Student: A tyrosine on one of the target's loops stands out in this site. The target is a bacterial protein with a tyrosine-specific phosphatase domain, and its sequence is: MIRIPDTRLHVGGKVDAELRHDDAWAVVNTAKTVHCEIMGWGNRPPSDHPKYVELEDGQLLSFNWVDGAAYLFDFQDRGVERFTRALDFIDRWYPTKDILINCDQGQSRSPTVALLYLAKRLGTLPDTSFAHARESFQVIYPPYAPKGIADFVSTSWNEIR

The starting design, a helical minibinder, is: MSEFEELFREAEELAIELNAAIRSGERKSDKTEADLNEFHDALAELTELLQSDPEEYASDRSPAELQDMIARWQEVIRKIRAQ

The two are predicted to dock like this:
Amino acid sequence: MIRIPDTRLHVGGKVDAELRHDDAWAVVNTAKTVHCEIMGWGNRPPSDHPKYVELEDGQLLSFNWVDGAAYLFDFQDRGVERFTRALDFIDRWYPTKDILINCDQGQSRSPTVALLYLAKRLGTLPDTSFAHARESFQVIYPPYAPKGIADFVSTSWNEIR
Amino acid sequence: MSEFEELFREAEELAIELNAAIRSGERKSDKTEADLNEFHDALAELTELLQSDPEEYASDRSPAELQDMIARWQEVIRKIRAQ
């Protein structure tokens, strides 16, 4: 788990998601593996369940994202809405809690959400484009290695506020 | 070439085909939310498989399990195209 300097944001992997049980932390889970663990679904979420894609429960927000093609982040044409919900959730808890954003390895999904919060809400990264924000973020968070989530966020950059 | 290696190659071809089918069919208005979740899950499962190590995946699984998954993914593709 790595803290983003001068912020309450932390980026982590699957093992760090146990912080969802600690009241001092608000957690955004961005990994299907952890989402299924939270819901008790093993490896396959039920396709007709109302929490198939996402769950919000108090200080926990959880998404079933897989680190693949951009389509997997724009399910039902609601990608912008879901990323915006993640940023709003972080705003809600940021004044009083430490924030963890986790995926499986802390390299793609979760750091992308942190990058968005820094650029769109805190104003500590450029909001001109994903490419500009990424250049600065890579210095702050050297492990950053996004896949198809970068394509989605880049295309939707001005729509995610 | 092991049976698992052949099945992984088949899965690679299916991932290309499924992605193409979703892109061509995603504007169909007769799809339910459960249908869209099923299509998403199939692509997510294929993605997870193709990012795994075939030897490690095969260490505690039978070829029949992967064959069954491939059959399900083929059925998803047919469902997308039938609409």

How do they meet?

Tutor: That tyrosine is the target's Tyr52, which hydrogen bonds with Asn37, His40 and Asp41 on binder helix 2. The same helix reaches the target's Lys32, Val66, Leu72 and Phe75, while helix 1 touches its Tyr71. All structures here are computed, and each effect comes from comparing predicted interfaces, with nothing measured.

Student: Could you check whether E33Y with N37F gives the target a stronger partner than the starting design?

Tutor: No, a far weaker one is predicted, with no reliable pose. On helix 2, Glu33 originally rests against the target's Gln76, and Asn37 hydrogen bonds with its Ser47 and Tyr52. Two aromatic rings may crowd this polar patch, though either edit could be responsible.

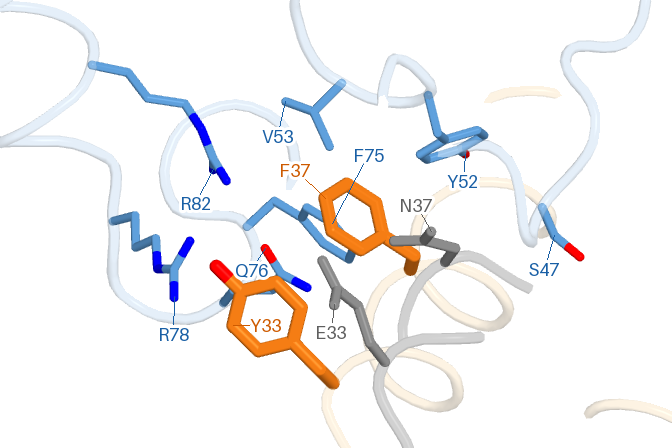
N37F and E33Y overlaid on the earlier pose, with old side chains gray, new ones orange, and target residues, including Ser47, Tyr52 and Gln76, blue. Only one of the repeated predictions is pictured each time, with dashes for its possible hydrogen bonds; only those that persist from model to model count as bonds in the text.

Student: True or false: E33Q with K79R would cost the binder some binding.

Tutor: False; it gains predicted binding and becomes the best design so far. Gln33 hydrogen bonds to the target's Gln76, which glutamate only leans on. An amide can both donate and accept, which may explain the gain. Arg79, on helix 4, stays off the target like the lysine before it. Both edits carry forward.

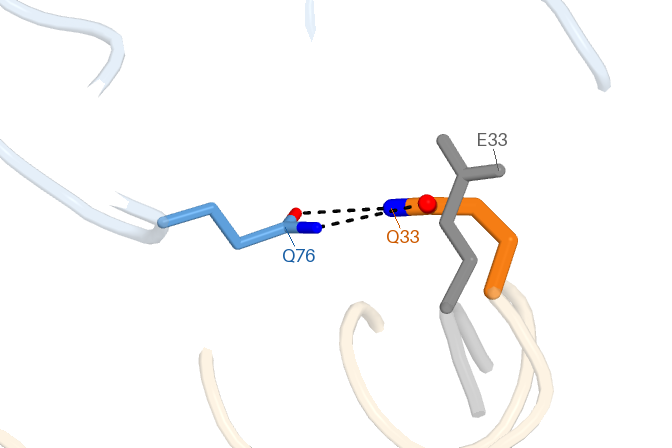
E33Q beside the target's Gln76.

Student: What happens to binding if we add D41T and D68E?

Tutor: It improves in the prediction, so both join the best design so far. Thr41 gives up aspartate's salt bridge to the target's Lys32 but still hydrogen bonds with Tyr52, and the binder's Ala44 now touches that lysine. A small neutral side chain may fit better here. Position 68, on helix 4, makes no lasting contact either way.

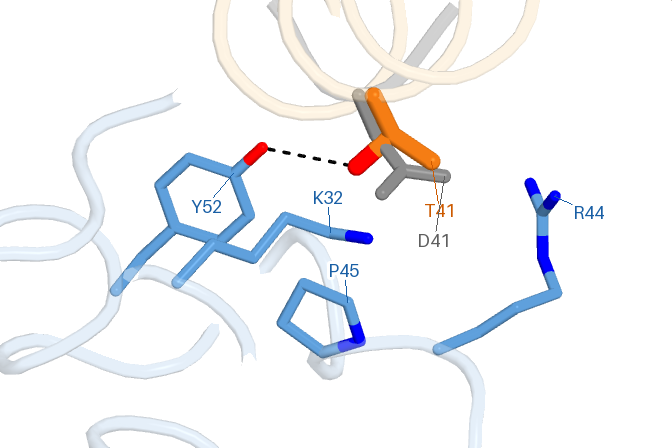
D41T with the target's Lys32, Arg44, Pro45 and Tyr52.

Student: Does Q33E with Q51G leave affinity intact?

Tutor: No, predicted affinity drops. Glu33 only grazes the target's Ser47 and Gln76, losing the hydrogen bond. Further along helix 2, glycine removes Gln51's bond to the backbone of the target's Asp67. Either loss could matter, and both glutamines stay.

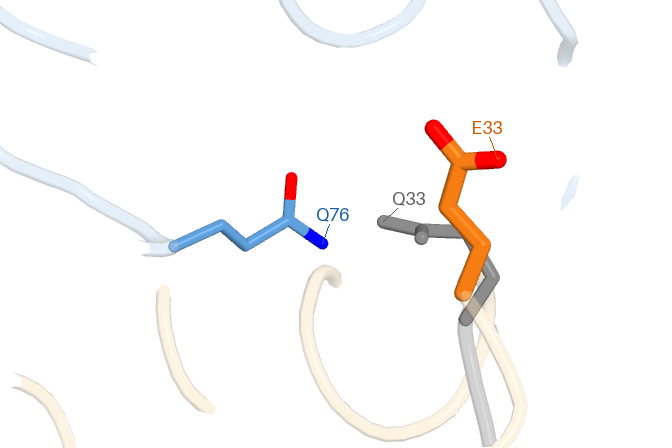
Q33E near the target's Gln76.

Student: Would A15K with T41L make a stronger partner than the best design so far?

Tutor: No, the model gives a far weaker one and cannot place it reliably. Ala15, on helix 1, sits against the target's Tyr71, where lysine may be awkward. Leucine lacks the hydroxyl that Thr41 offers the target's Tyr52. The two effects cannot be separated.

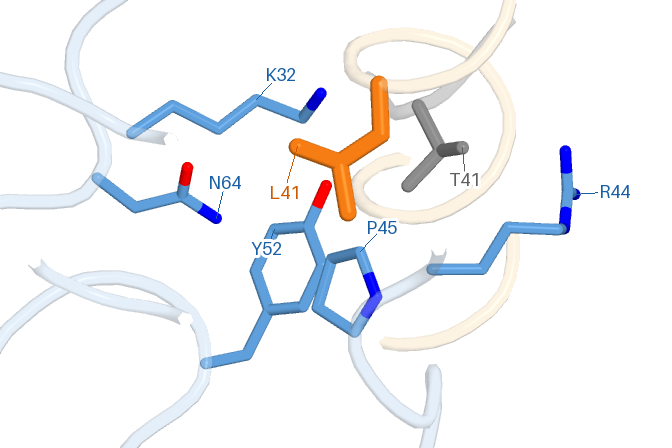
T41L on the earlier pose, near the target's Lys32, Tyr52 and Asn64.

Student: True or false: S29G with A44I would cost some binding.

Tutor: False; computed binding rises, making this the best design so far. Ile44 touches the target's Lys32 and Val66, as alanine does, but its larger hydrophobic side chain probably fills the space better. Loop position 29 has no stable contact before or after. Helix 1 also changes its hold, meeting the target's Tyr71 through Asn19 instead of Glu12 and Ala15. Both edits are kept.

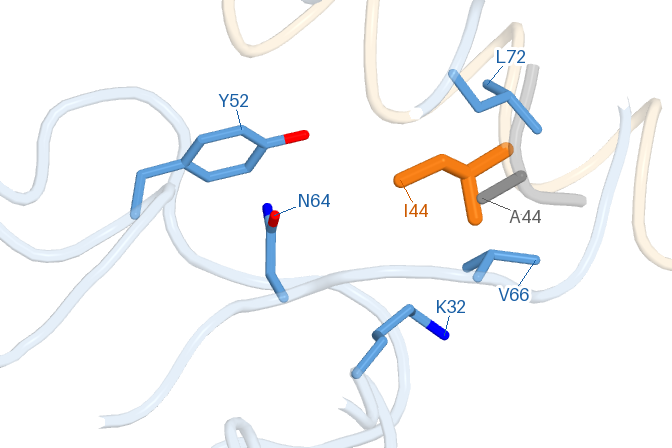
A44I among the target's Lys32, Tyr52, Asn64, Val66 and Leu72.

Student: What happens if we go with A15I and E45D?

Tutor: Nothing really; predicted binding is roughly unchanged, so neither is kept. Ile15 just brushes the target's Tyr71, as alanine now does. On helix 2, the shorter Asp45 loses glutamate's salt bridge to the target's Arg44, suggesting that this pairing contributes little.

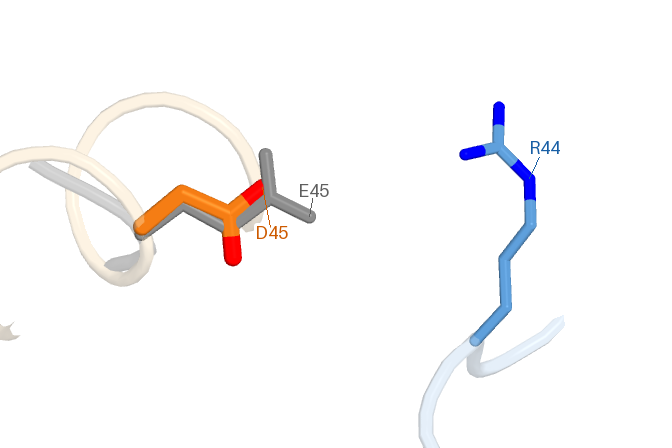
E45D and the target's Arg44.

Student: Does E45D with L46V leave affinity intact?

Tutor: Yes, modelled affinity is intact, and the best design so far stands. Here Asp45 does retain the salt bridge to the target's Arg44. Its neighbor at position 46 has no regular target contact as leucine or valine.

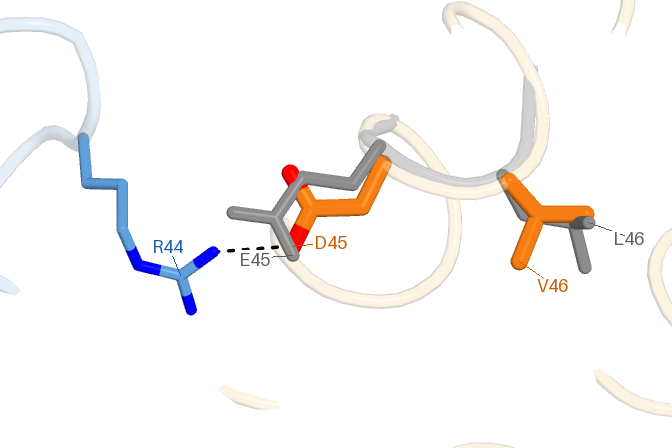
E45D and L46V, with the target's Arg44.

Student: Could you check whether N19W with T47V gives a stronger partner?

Tutor: No, a weaker one is predicted, so both are dropped. Asn19 rests on the target's Tyr71, whereas tryptophan bonds to that residue's backbone and spreads over Asp74, Phe75 and Gln76. The binder's Glu26 loses touch with Gln76. On helix 2, Val47 meets the target's Leu72 just as threonine does. These contacts don't readily explain the decline.

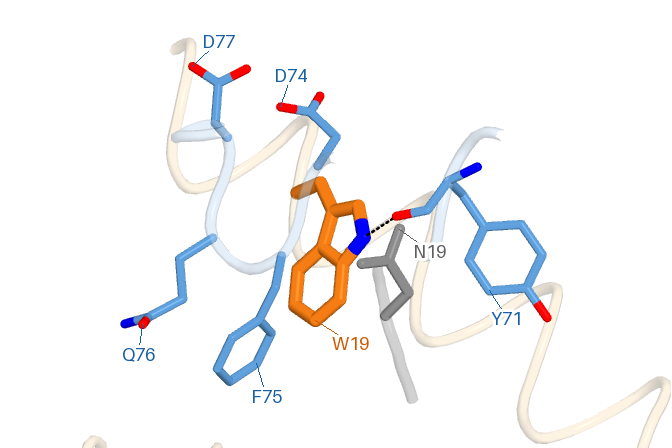
N19W, with the old binder laid onto the new pose, near the target's Tyr71, Asp74, Phe75 and Gln76.

Student: True or false: E45D with E75D would cost some binding.

Tutor: False; predicted binding is retained, with no gain to keep. Asp45 loses the bridge to the target's Arg44, and binder position 75, on helix 4, remains out of contact. With or without that bridge, the outcome is similar.

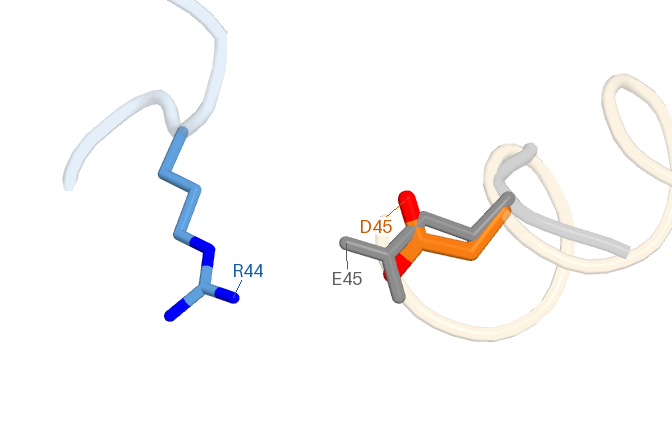
E45D shown with the target's Arg44.

Student: What happens to binding with R23K and A34T?

Tutor: It stays about level in the model, so neither carries forward. On helix 1, Arg23 forms salt bridges with the target's Asp74 and Asp77. Lysine keeps the second and hydrogen bonds to the Asp74 backbone, so either positive residue seems to suit this acidic patch. On helix 2, Thr34 keeps alanine's contact with the target's Asp48 and adds Ser47.

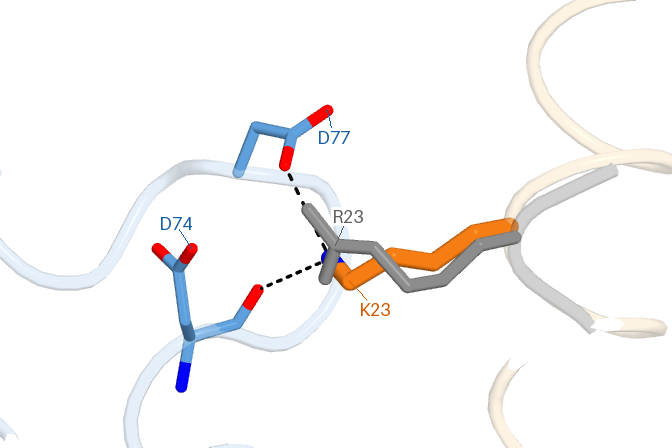
R23K facing the target's Asp74 and Asp77.

Student: Does I44A with Q51G leave affinity intact?

Tutor: No, computed affinity falls, and the mutant is set aside. Ala44 still reaches the target's Lys32 and Val66, but with less bulk, and Gly51 loses the bond to its Asp67 backbone. Both mutants containing Q51G fare worse, though neither isolates it.

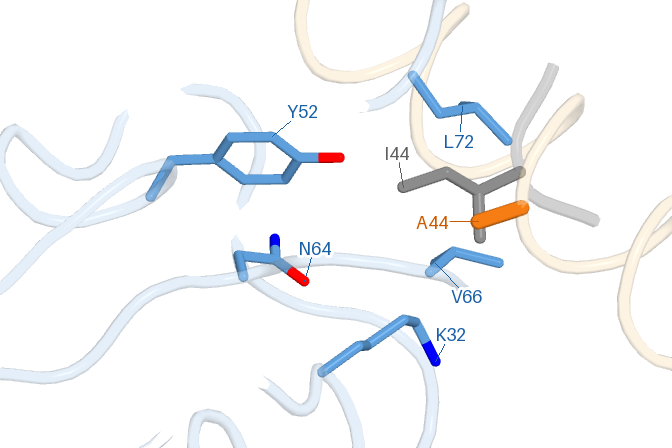
I44A among the target's Lys32, Tyr52, Val66 and Leu72.

Student: Would E26D with E38M give the target a stronger partner?

Tutor: No, a much weaker one is expected, with no dependable pose. Glu26, on helix 1, lies against the target's Gln76, near the like-charged Asp77. Glu38, on helix 2, hardly reaches its Ser47. Such modest contacts don't explain so large a loss.

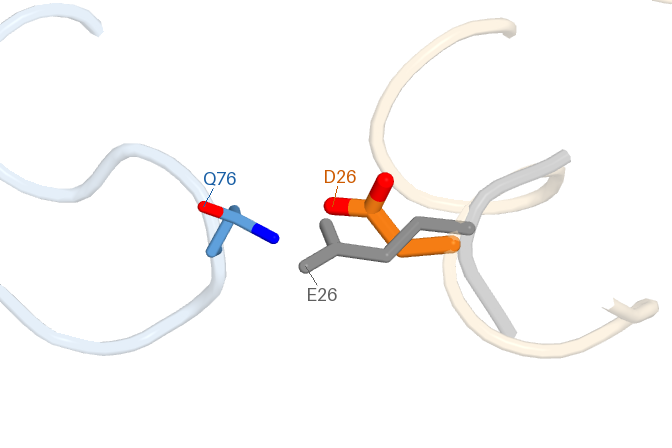
E26D on the earlier pose, beside the target's Gln76.

Student: True or false: E38R with E48D would cost some binding.

Tutor: False; predicted binding holds, though the pose shifts and neither edit is adopted. Arg38 loses glutamate's faint contact with the target's Ser47. On helix 2, the binder's Asp48 preserves the salt bridge to the target's Lys32 and also packs against it and Val66. The binder's Arg23 loses both its bridges while Glu6 gains one to the target's Arg44, perhaps in compensation.

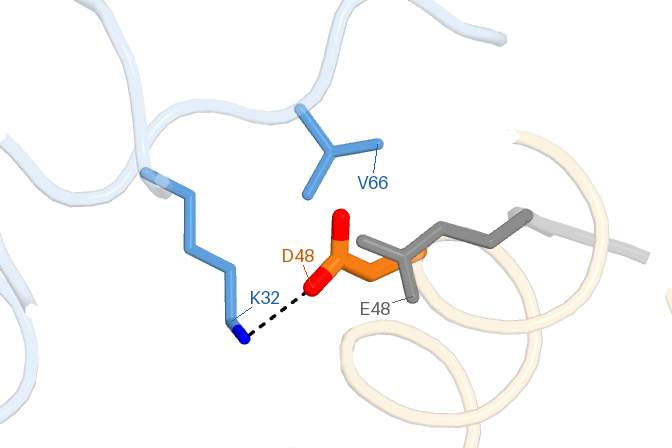
E48D beside the target's Lys32 and Val66.

Student: What happens if we go with A34R and E48P?

Tutor: Predicted binding gets far weaker, and the pose becomes uncertain. Arginine is much bulkier than Ala34, which nestles against the target's Asp48. Proline removes the charge that pairs the binder's Glu48 with the target's Lys32, and may distort helix 2. Either could contribute.

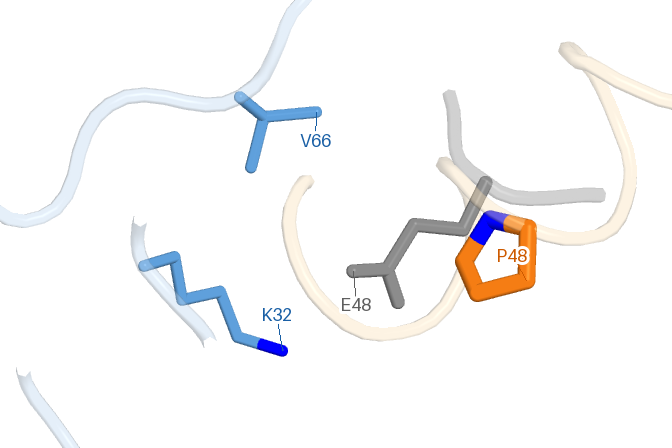
E48P on the earlier pose, near the target's Lys32 and Val66.

Student: Does A15V with I44R leave affinity intact?

Tutor: No, predicted affinity drops sharply, with no trustworthy pose. Ala15 only skims the target's Tyr71, and isoleucine is tolerated there, so suspicion falls on I44R. It puts a long, positive side chain where Ile44 packs against the target's Val66 and positive Lys32.

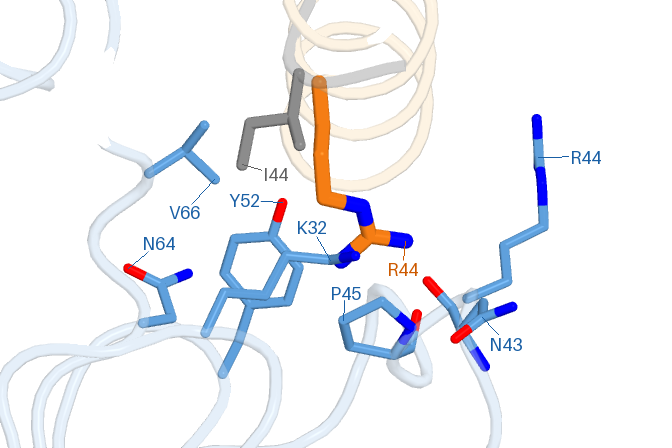
I44R on the earlier pose, near the target's Lys32, Arg44, Tyr52 and Val66.

Student: Which design is best overall?

Tutor: The one carrying E33Q, K79R, D41T, D68E, S29G and A44I. Its modelled interface is confident, and it is predicted to bind far better than the start. Its sequence is: MSEFEELFREAEELAIELNAAIRSGERKGDKTQADLNEFHTALIELTELLQSDPEEYASDRSPAELQEMIARWQEVIRRIRAQ

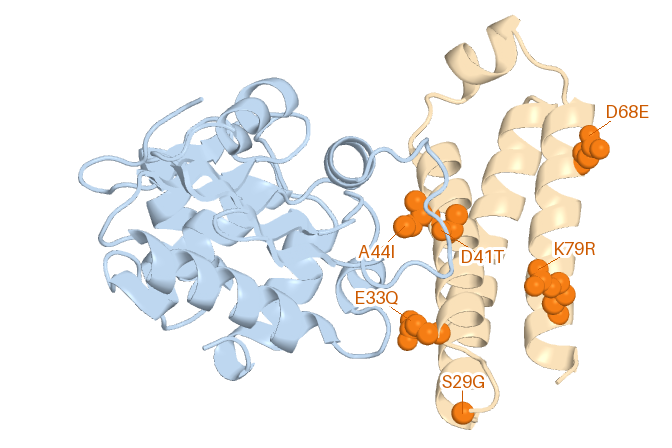
The final complex, with the target pale blue, the binder pale orange, and side chains that differ from the start as orange spheres.

Student: So what does this target want from a binder?

Tutor: The predictions favor an interface carried by helix 2. Polar Asn37, His40 and Thr41 bond with the target's Tyr52, while the amides of Gln33 and Gln51 reach its Gln76 and Asp67 backbone. Hydrophobic Leu36, Leu43 and Ile44 cover the target's Phe75, Tyr71, Leu72 and Val66. An acid at binder position 48 suits the target's Lys32, and a positive residue at 23 suits its Asp74 and Asp77, while the salt bridge from 45 looks dispensable.

Because the edits come in pairs, the cautions are inferences. The predictions lean against aromatics at binder positions 33 and 37, lysine at 15, tryptophan at 19, leucine at 41, arginine at 34 or 44, and proline or glycine in helix 2. Even the mild-looking pairing of Asp26 and Met38 is disfavored.